# A nanobody against a Bacillus DUF3850 domain-containing protein

Target sequence: MPIRHKLKILPEYFDCVCNDEKTFEIRKNDRGFKVGDLLELYEYIPEKDEYTGRVVIREVTYMTDYAQKDNYVVMAINRLSLIENGAKEAERLSKEIQKHVNSMRRKKREAAE

Starting nanobody, numbered sequentially along the chain: EVQLVESGGGLVQAGGSLGLSCSASGLIFIGNVFGWYRQAPGKQREFVARIFSPDRTYYADTVKGRFTISRDNAKNTVYLQMNSLKPEDTAVYYCSSPFTMDGGYWGQGTLVTVSS

The predicted pose of the binder on its target:
């Protein structure tokens, strides 16, 4: 079963991923990323410590660390709809992730009050 | 190597205006987010503004309507136009190019002092 990695992403790069303009991610490989794993990309505003509520899921389809800083990897990412039953699974995961994001946003607002 | 070099800081009276510049080298400018952050003495560094394209900008609530971030892709330069300056805007202003939550590039900073 593929591992699902929860990652924060800046809104500007989130839009690029959603539009298929940015079809890769470069990250420190402190999570043990592997081909076949899923990336859950949570749109996040770091200066407010706040999730916007948008989330996108992608599959890691290729990886390399060629010419990267130590401990960094480049991951090619793709929509799940390019694999068998991926569209249904992407929809299910998106709903599950959205519930989680909404819960985190409520707790953050309650703590700030 | 990546370099971000700020300029344009100085002393200005409250209510005045000041323009900051950030020259970027050693990276593909167009594909990167750039931003301005500031740090007042004894305080944590705080976000000011972020830009990817003319229609993809973000501002801190404390500067919205007074500050404008822009970029010139031909000159590899990011700008921060600061209008209606307040003493609370006094800080060292840093140019940054954040890529992930745990990675990015930072300039050395330029001091802006707003006097009463």
């Amino acid at each position: 079963m593929p591992i699902r990695h929860k990652l924060k992403i800046l809104p500007e790069y989130f839009d690029c991923v959603c539009n298929d303009e940015k079809t890769f991610e470069i990250r420190k490989n402190d999570r043990g990323f592997k081909v076949g794993d899923l990336l859950e990309l949570y749109e996040y505003i770091p200066e407010k410590d706040e999730y916007t509520g948008r989330v996108v899921i992608r599959e890691v389809t290729y990886m390399t660390d060629y010419a990267q800083k130590d401990n960094y990897v480049v991951m090619a990412i793709n929509r799940l709809s390019l694999i068998e039953n991926g569209a249904k699974e992407a929809e299910r995961l998106s709903k599950e992730i959205q519930k989680h994001v909404n819960s985190m946003r409520r707790k953050k607002r309650e703590a700030a009050e | 190597e990546v370099q971000l070099v700020e300029s344009g800081g100085g002393l200005v009276q409250a209510g005045g205006s000041l323009g900051l510049s950030c020259s970027a080298s050693g990276l593909i400018f167009i594909g990167n987010v750039f931003g301005w952050y500031r740090q007042a003495p004894g305080k944590q560094r705080e976000f000011v503004a972020r830009i990817f394209s003319p229609d993809r900008t973000y501002y801190a609530d404390t500067v919205k309507g007074r500050f404008t971030i822009s970029r010139d892709n031909a000159k590899n330069t990011v700008y921060l136009q600061m209008n209606s300056l307040k003493p609370e805007d006094t800080a060292v202003y840093y140019c940054s190019s954040p890529f992930t939550m745990d990675g990015g590039y930072w300039g050395q900073g330029t001091l802006v002092t707003v006097s009463s």

All structures and effects here are computed, not measured, and come from comparing predicted interfaces.

## CDR1, CDR2 and CDR3 around the target's Tyr13

The N32W variant ranks far lower than the starting design. Asn32, in the binder's CDR1, only grazes the target's Tyr13, and with tryptophan there the complex cannot be modelled reliably. The large ring may simply not fit.

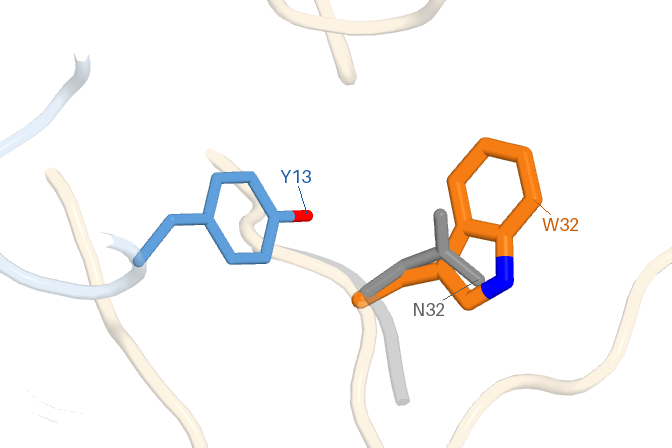
N32W laid onto the starting pose beside Tyr13, with the old side chain gray, the new one orange and target residues blue. Each close-up shows one of several predicted models, with close polar atoms joined by dashes; the text follows the consensus of the predictions, so the two can differ.

Y58F, in CDR2, leaves predicted binding essentially unchanged. Tyr58 lies against the target's Pro11, Glu12 and Ile45, whereas phenylalanine keeps only Ile45. The hydroxyl seems dispensable, and the parent sequence, the best design so far, stays as it is.

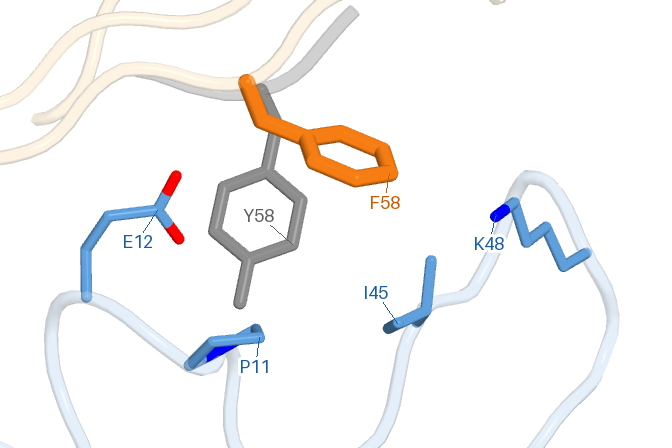
Y58F with the target's Pro11, Glu12, Ile45 and Lys48.

P98Q, in CDR3, is predicted to boost binding. Proline rests on the target's Leu10, while glutamine makes a backbone-mediated hydrogen bond with Tyr13. The binder's Phe99 also reaches target Phe24, and its Arg56 settles against Glu12. Removing proline's rigid ring may let the loop seat more comfortably. This variant becomes the parent sequence.

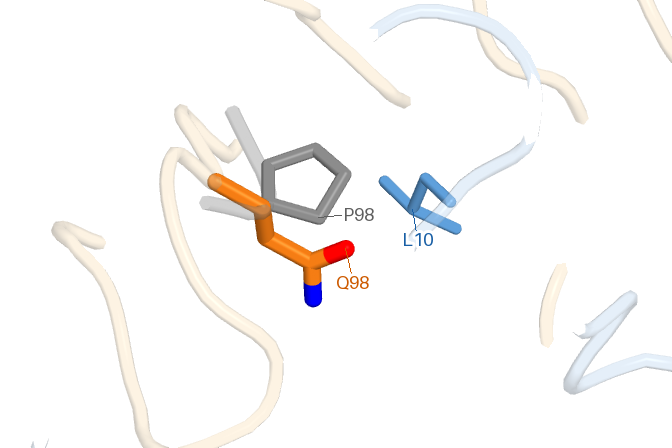
P98Q beside the target's Leu10.

Together, V33I in CDR1 and T100F in CDR3 are expected to hurt. Ile33 keeps valine's contacts with the target's Leu10, Glu12 and Tyr13 but loses the backbone hydrogen bond to Tyr13. Phe100 cannot replace threonine's hydrogen bond to the backbone of target Ile26, and only brushes Ile26 and Tyr72. The binder's Phe99 also slips off Tyr13. Either swap could be responsible, and neither is kept.

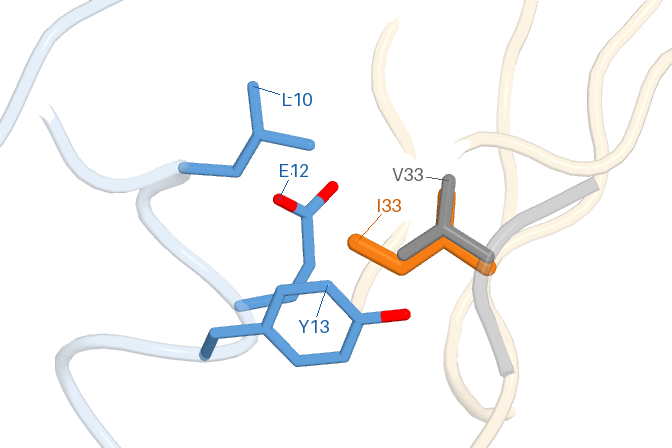
V33I against the target's Leu10, Glu12 and Tyr13.

## Around the target's Glu12, Glu47 and Tyr72

Combining R50Y in CDR2 with M101E in CDR3 ranks far lower, leaving no trustworthy model of the complex. In the parent sequence, Arg50 forms salt bridges with the target's Glu12 and Glu47, and Met101 nestles among Lys8, Ile9, Leu10, Tyr44 and Pro46. Losing that charge pairing and putting a carboxylate in a largely hydrophobic site are both plausible causes.

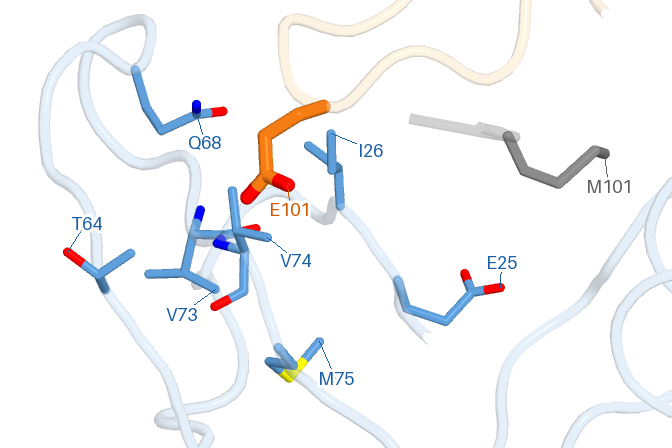
M101E laid onto the parent's pose, with target residues including Glu25, Ile26, Val73 and Met75.

The variant carrying Y58R and, in CDR3, G103F is predicted to bind better. Tyr58 touches the target's Glu12 in the current parent, whereas arginine lies along Pro11 and Ile45, bringing positive charge to an acidic neighborhood. Gly103 scarcely meets target Tyr72, but phenylalanine leans on both Tyr72 and Lys69. The credit cannot be divided, and both swaps enter the parent sequence.

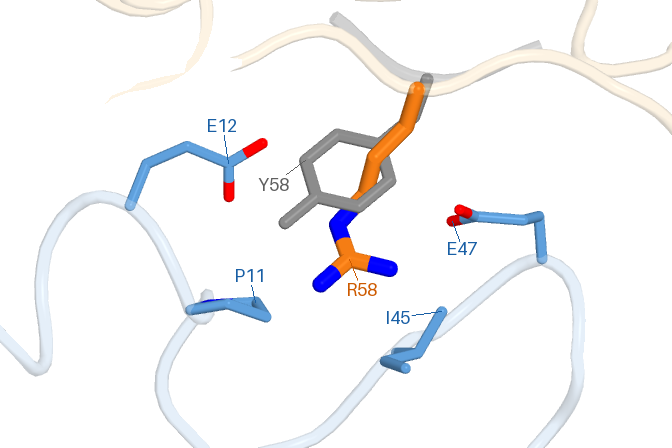
Y58R with the target's Pro11, Glu12, Ile45 and Glu47.

R50P is predicted to diminish binding. Proline still touches the target's Glu12, but the salt bridges to Glu12 and Glu47 are gone, although the binder's Arg58 takes over Glu47. Elsewhere, binder Arg56 loses its salt bridge to Asp15, and Asp102 and Phe103 let go of target Tyr72. Arg50 appears to help position the whole interface, so it stays.

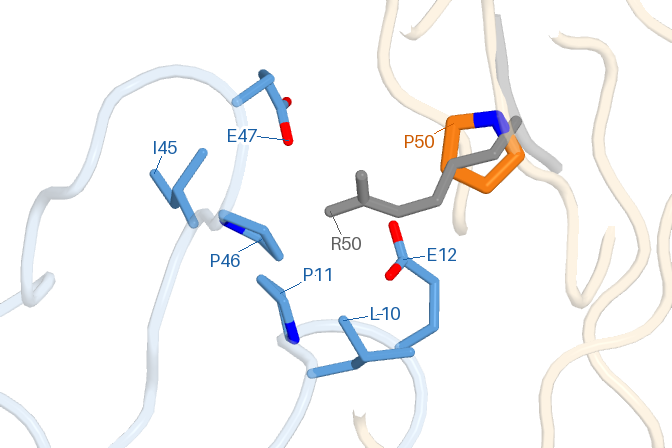
R50P with nearby target residues, including Glu12 and Glu47.

P54K, in CDR2, ranks lower and is dropped. Neither proline nor lysine has a lasting contact with the target, and the only change is a new contact between the binder's Thr100 and target Arg27. The contacts do not explain this result, though proline may help shape the loop.

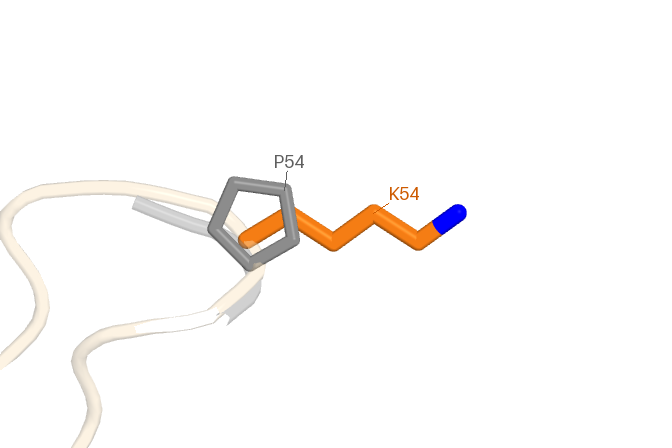
P54K, with no target residue close enough to draw.

## CDR3 and CDR2 across the target's strands and helix

Pairing V33T with F99K is expected to hurt badly, and no dependable binding mode emerges. Val33 normally sits against the target's Glu12 and Tyr13, with a backbone hydrogen bond to the latter, while Phe99 now just skims Tyr13. Both swaps put polar groups where nonpolar ones face this aromatic ring, which may be the trouble.

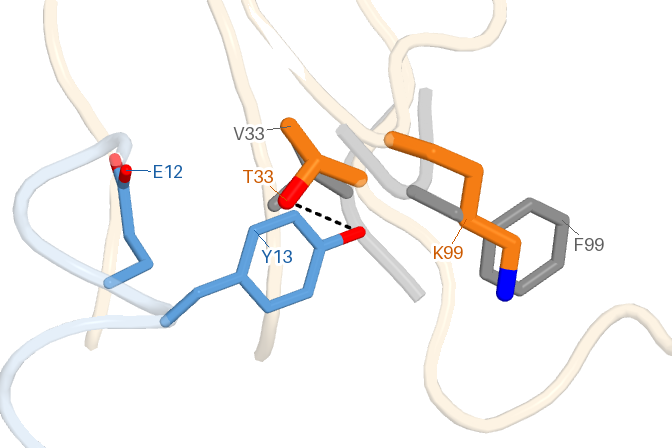
V33T and F99K with the target's Glu12 and Tyr13.

T100S makes no appreciable difference to the ranking. Thr100 is only loosely in touch with the target's Ile26 and Arg27 in this parent. Serine hydrogen-bonds to Arg27, but the binder's Phe103 leaves Tyr72, perhaps cancelling the gain. The parent sequence keeps threonine.

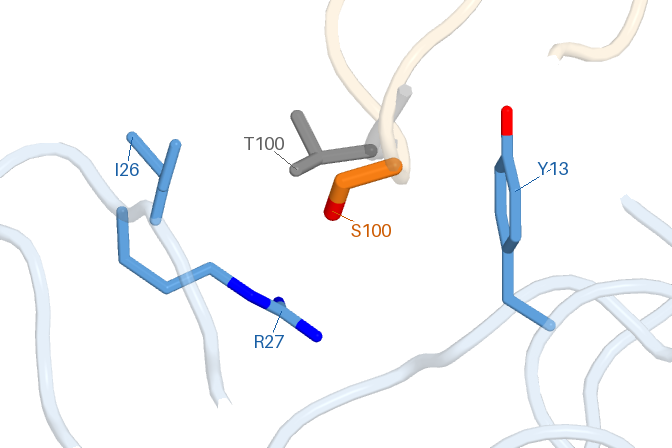
T100S near the target's Tyr13, Ile26 and Arg27.

With R50I and M101K, the design is predicted to bind far worse, and it cannot be placed on the target with confidence. Isoleucine cannot pair with the target's Glu12 and Glu47, and lysine brings a charge to methionine's site by Ile9, Leu10 and Tyr44. Both charges at binder position 101 have now fared poorly, but each came with the loss of Arg50, so methionine's own importance remains an inference.

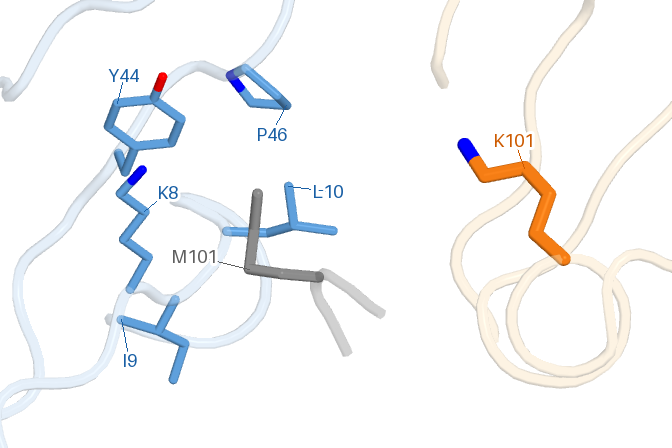
M101K laid onto the parent's pose among the target's Lys8, Ile9, Leu10, Tyr44 and Pro46.

The CDR3 swap D102L ranks lower. Asp102 makes a backbone hydrogen bond with the target's Tyr72, which leucine hardly reaches, and the binder's neighboring Phe103 comes away from Lys69 and Tyr72. Aspartate probably supports the local loop shape, and it is retained.

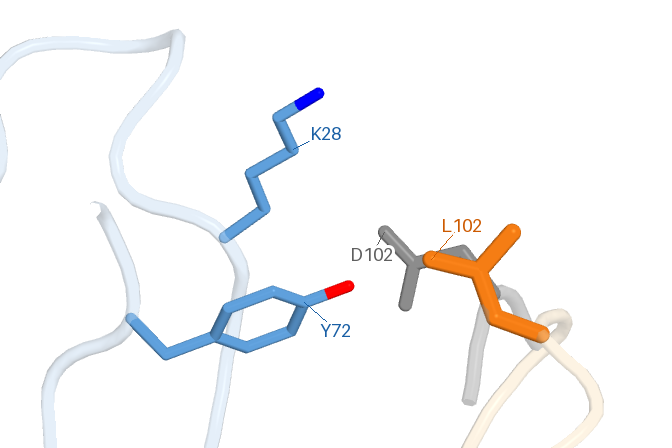
D102L beside the target's Lys28 and Tyr72.

R50M with R56I is predicted to diminish binding sharply, and the complex has no convincing arrangement. These swaps remove Arg50's salt bridges to the target's Glu12 and Glu47 along with Arg56's to Asp15. Hydrophobic replacements would leave this acidic patch short of positive partners.

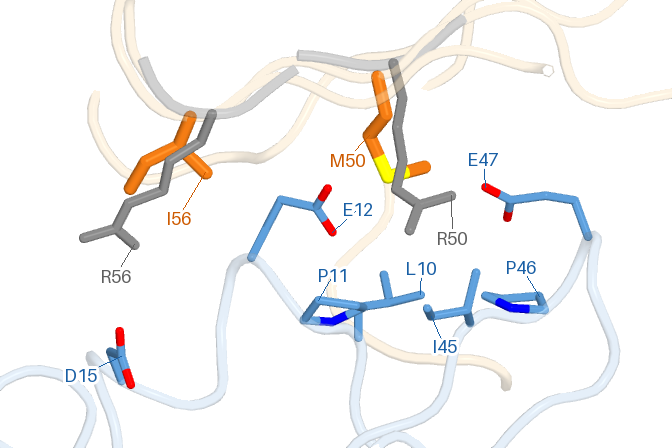
R50M and R56I with target residues including Glu12, Asp15 and Glu47.

The CDR2 pair F52M and R58D also ranks far lower. Phe52 covers the target's Glu12, Tyr13 and Cys16, but methionine misses Cys16. Asp58 gives up arginine's contacts with Pro11 and Ile45 and puts a negative charge near Glu12. The binder's Val33 loses Glu12, and its Arg56 shifts from Asp15 to Glu21. Repulsion and poorer coverage of the helix could both contribute.

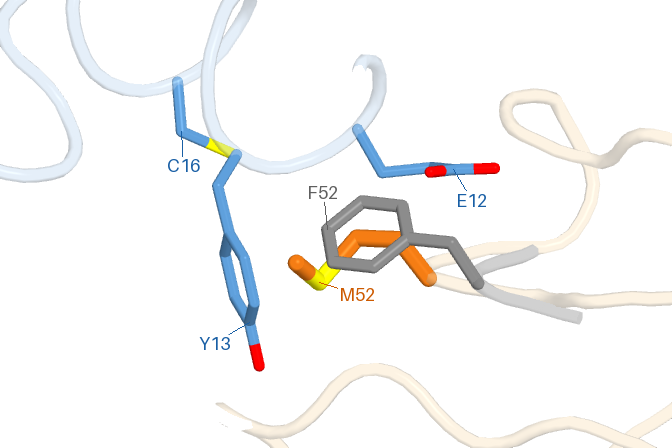
F52M against the target's Glu12, Tyr13 and Cys16.

R56E neither helps nor hurts predicted binding, and is not adopted. Arginine's salt bridge to the target's Asp15 disappears, and glutamate rests against Glu12 instead. Tolerance of a charge reversal suggests that this bridge matters little, and points to the Arg50 swap as the likelier problem in the R50M and R56I variant.

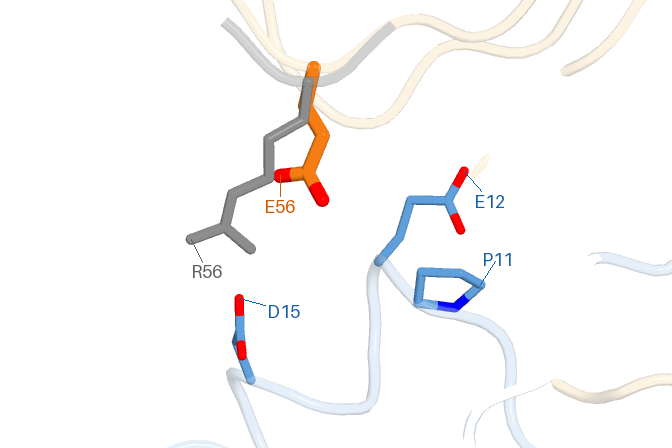
R56E with the target's Pro11, Glu12 and Asp15.

## CDR1 and CDR3 from the target's Tyr13 to Ile26

The F99Y variant ranks level with the parent sequence. Where phenylalanine makes only glancing contact with the target's Tyr13, tyrosine engages Tyr13, Lys22 and Ile26, hydrogen-bonding to Lys22 and the Ile26 backbone. The binder's Thr100 gains Arg27, but its Asp102 loses the hydrogen bond with Tyr72. A richer set of contacts need not mean a better design, and the swap is left behind.

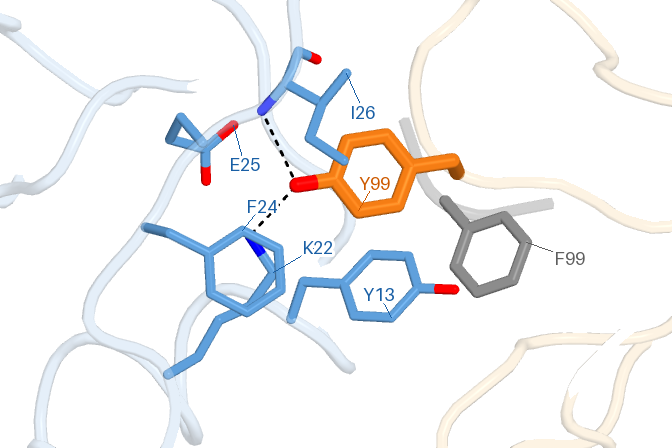
F99Y with the target's Tyr13, Lys22, Phe24, Glu25 and Ile26.

N32Y combined with V33I is predicted to bind worse. Tyr32 is as marginal to the target's Tyr13 as asparagine is. Ile33 preserves valine's contacts and hydrogen bond and adds Leu10, while the binder's Gly31 gains a backbone hydrogen bond with Tyr13. Nothing in these contacts accounts for the drop, though extra bulk may strain CDR1. Neither swap is carried forward.

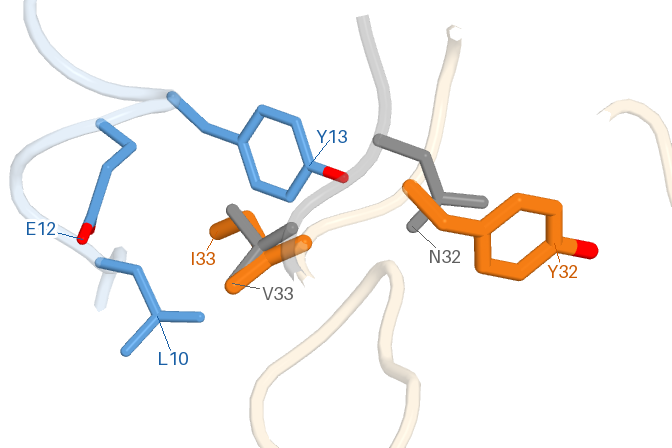
V33I and N32Y with the target's Leu10, Glu12 and Tyr13.

F99I together with T100S is expected to help. In place of phenylalanine's slight touch on the target's Tyr13, isoleucine fits among Tyr13, Lys22, Phe24 and Ile26, with a backbone hydrogen bond to Lys22. Ser100 firms up threonine's loose contacts, bonding to the Ile26 backbone and lying against Arg27. The binder's Gly104 adds a backbone hydrogen bond with Lys69. Since T100S alone was neutral, the gain probably comes from the compact, branched Ile99, possibly with serine's help. Both swaps join the parent sequence.

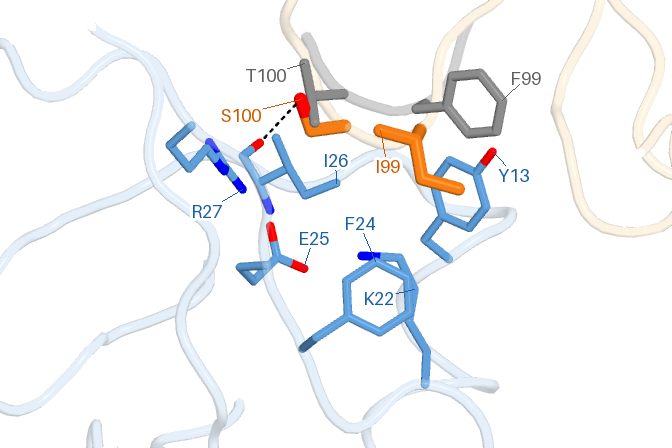
F99I and T100S with the target's Tyr13, Lys22 and Phe24 through Arg27.

I30R, in CDR1, has no clear effect on predicted binding and is not kept. Neither side chain makes a persistent contact with the target, so the added charge apparently finds no partner.

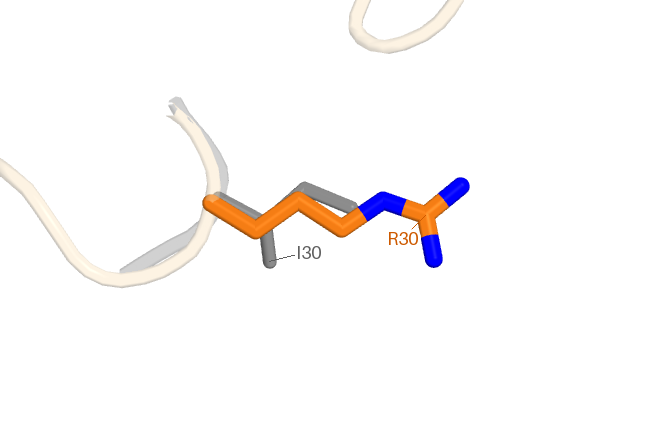
I30R, with no target residue within drawing range.

## The whole interface

The best design carries Y58R, P98Q, F99I, T100S and G103F. It ranks far higher than the start, although its predicted interface is only moderately confident.

Final nanobody: EVQLVESGGGLVQAGGSLGLSCSASGLIFIGNVFGWYRQAPGKQREFVARIFSPDRTRYADTVKGRFTISRDNAKNTVYLQMNSLKPEDTAVYYCSSQISMDFGYWGQGTLVTVSS

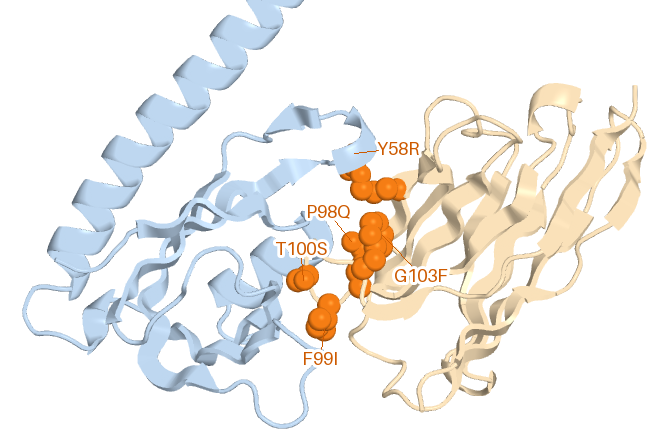
The final complex, with the target pale blue, the binder pale orange and the side chains that differ from the start as orange spheres.

Facing the target's Glu12 and Glu47, the predictions favor arginine at binder position 50, since every variant lacking it ranks lower. Arg58 suits the same patch, touching Ile45 and pairing with Glu47 in the final model, although it sits near the like-charged Lys48. Position 56 is more forgiving. Over the helix bearing Tyr13 and Cys16, the favored binder residues are a small hydrophobic Val33 and an aromatic Phe52.

In CDR3, the models prefer glutamine to proline at 98, a branched hydrophobic residue at 99 between the target's Tyr13 and Ile26, and a small hydroxyl side chain at 100 for the Ile26 backbone. They retain Met101 by target Leu10 and Tyr44, and Asp102, which ends up against Tyr72 and bonded to the Lys28 backbone. Phe103 has no steady contact in the final model, so its value is uncertain.

The predictions argue against tryptophan at binder position 32, leucine at 102 and lysine in place of Pro54. On the weaker evidence of paired swaps, they also discourage changing Val33, putting an acid at 58, adding bulk at 100 and placing a charge at 99 or 101.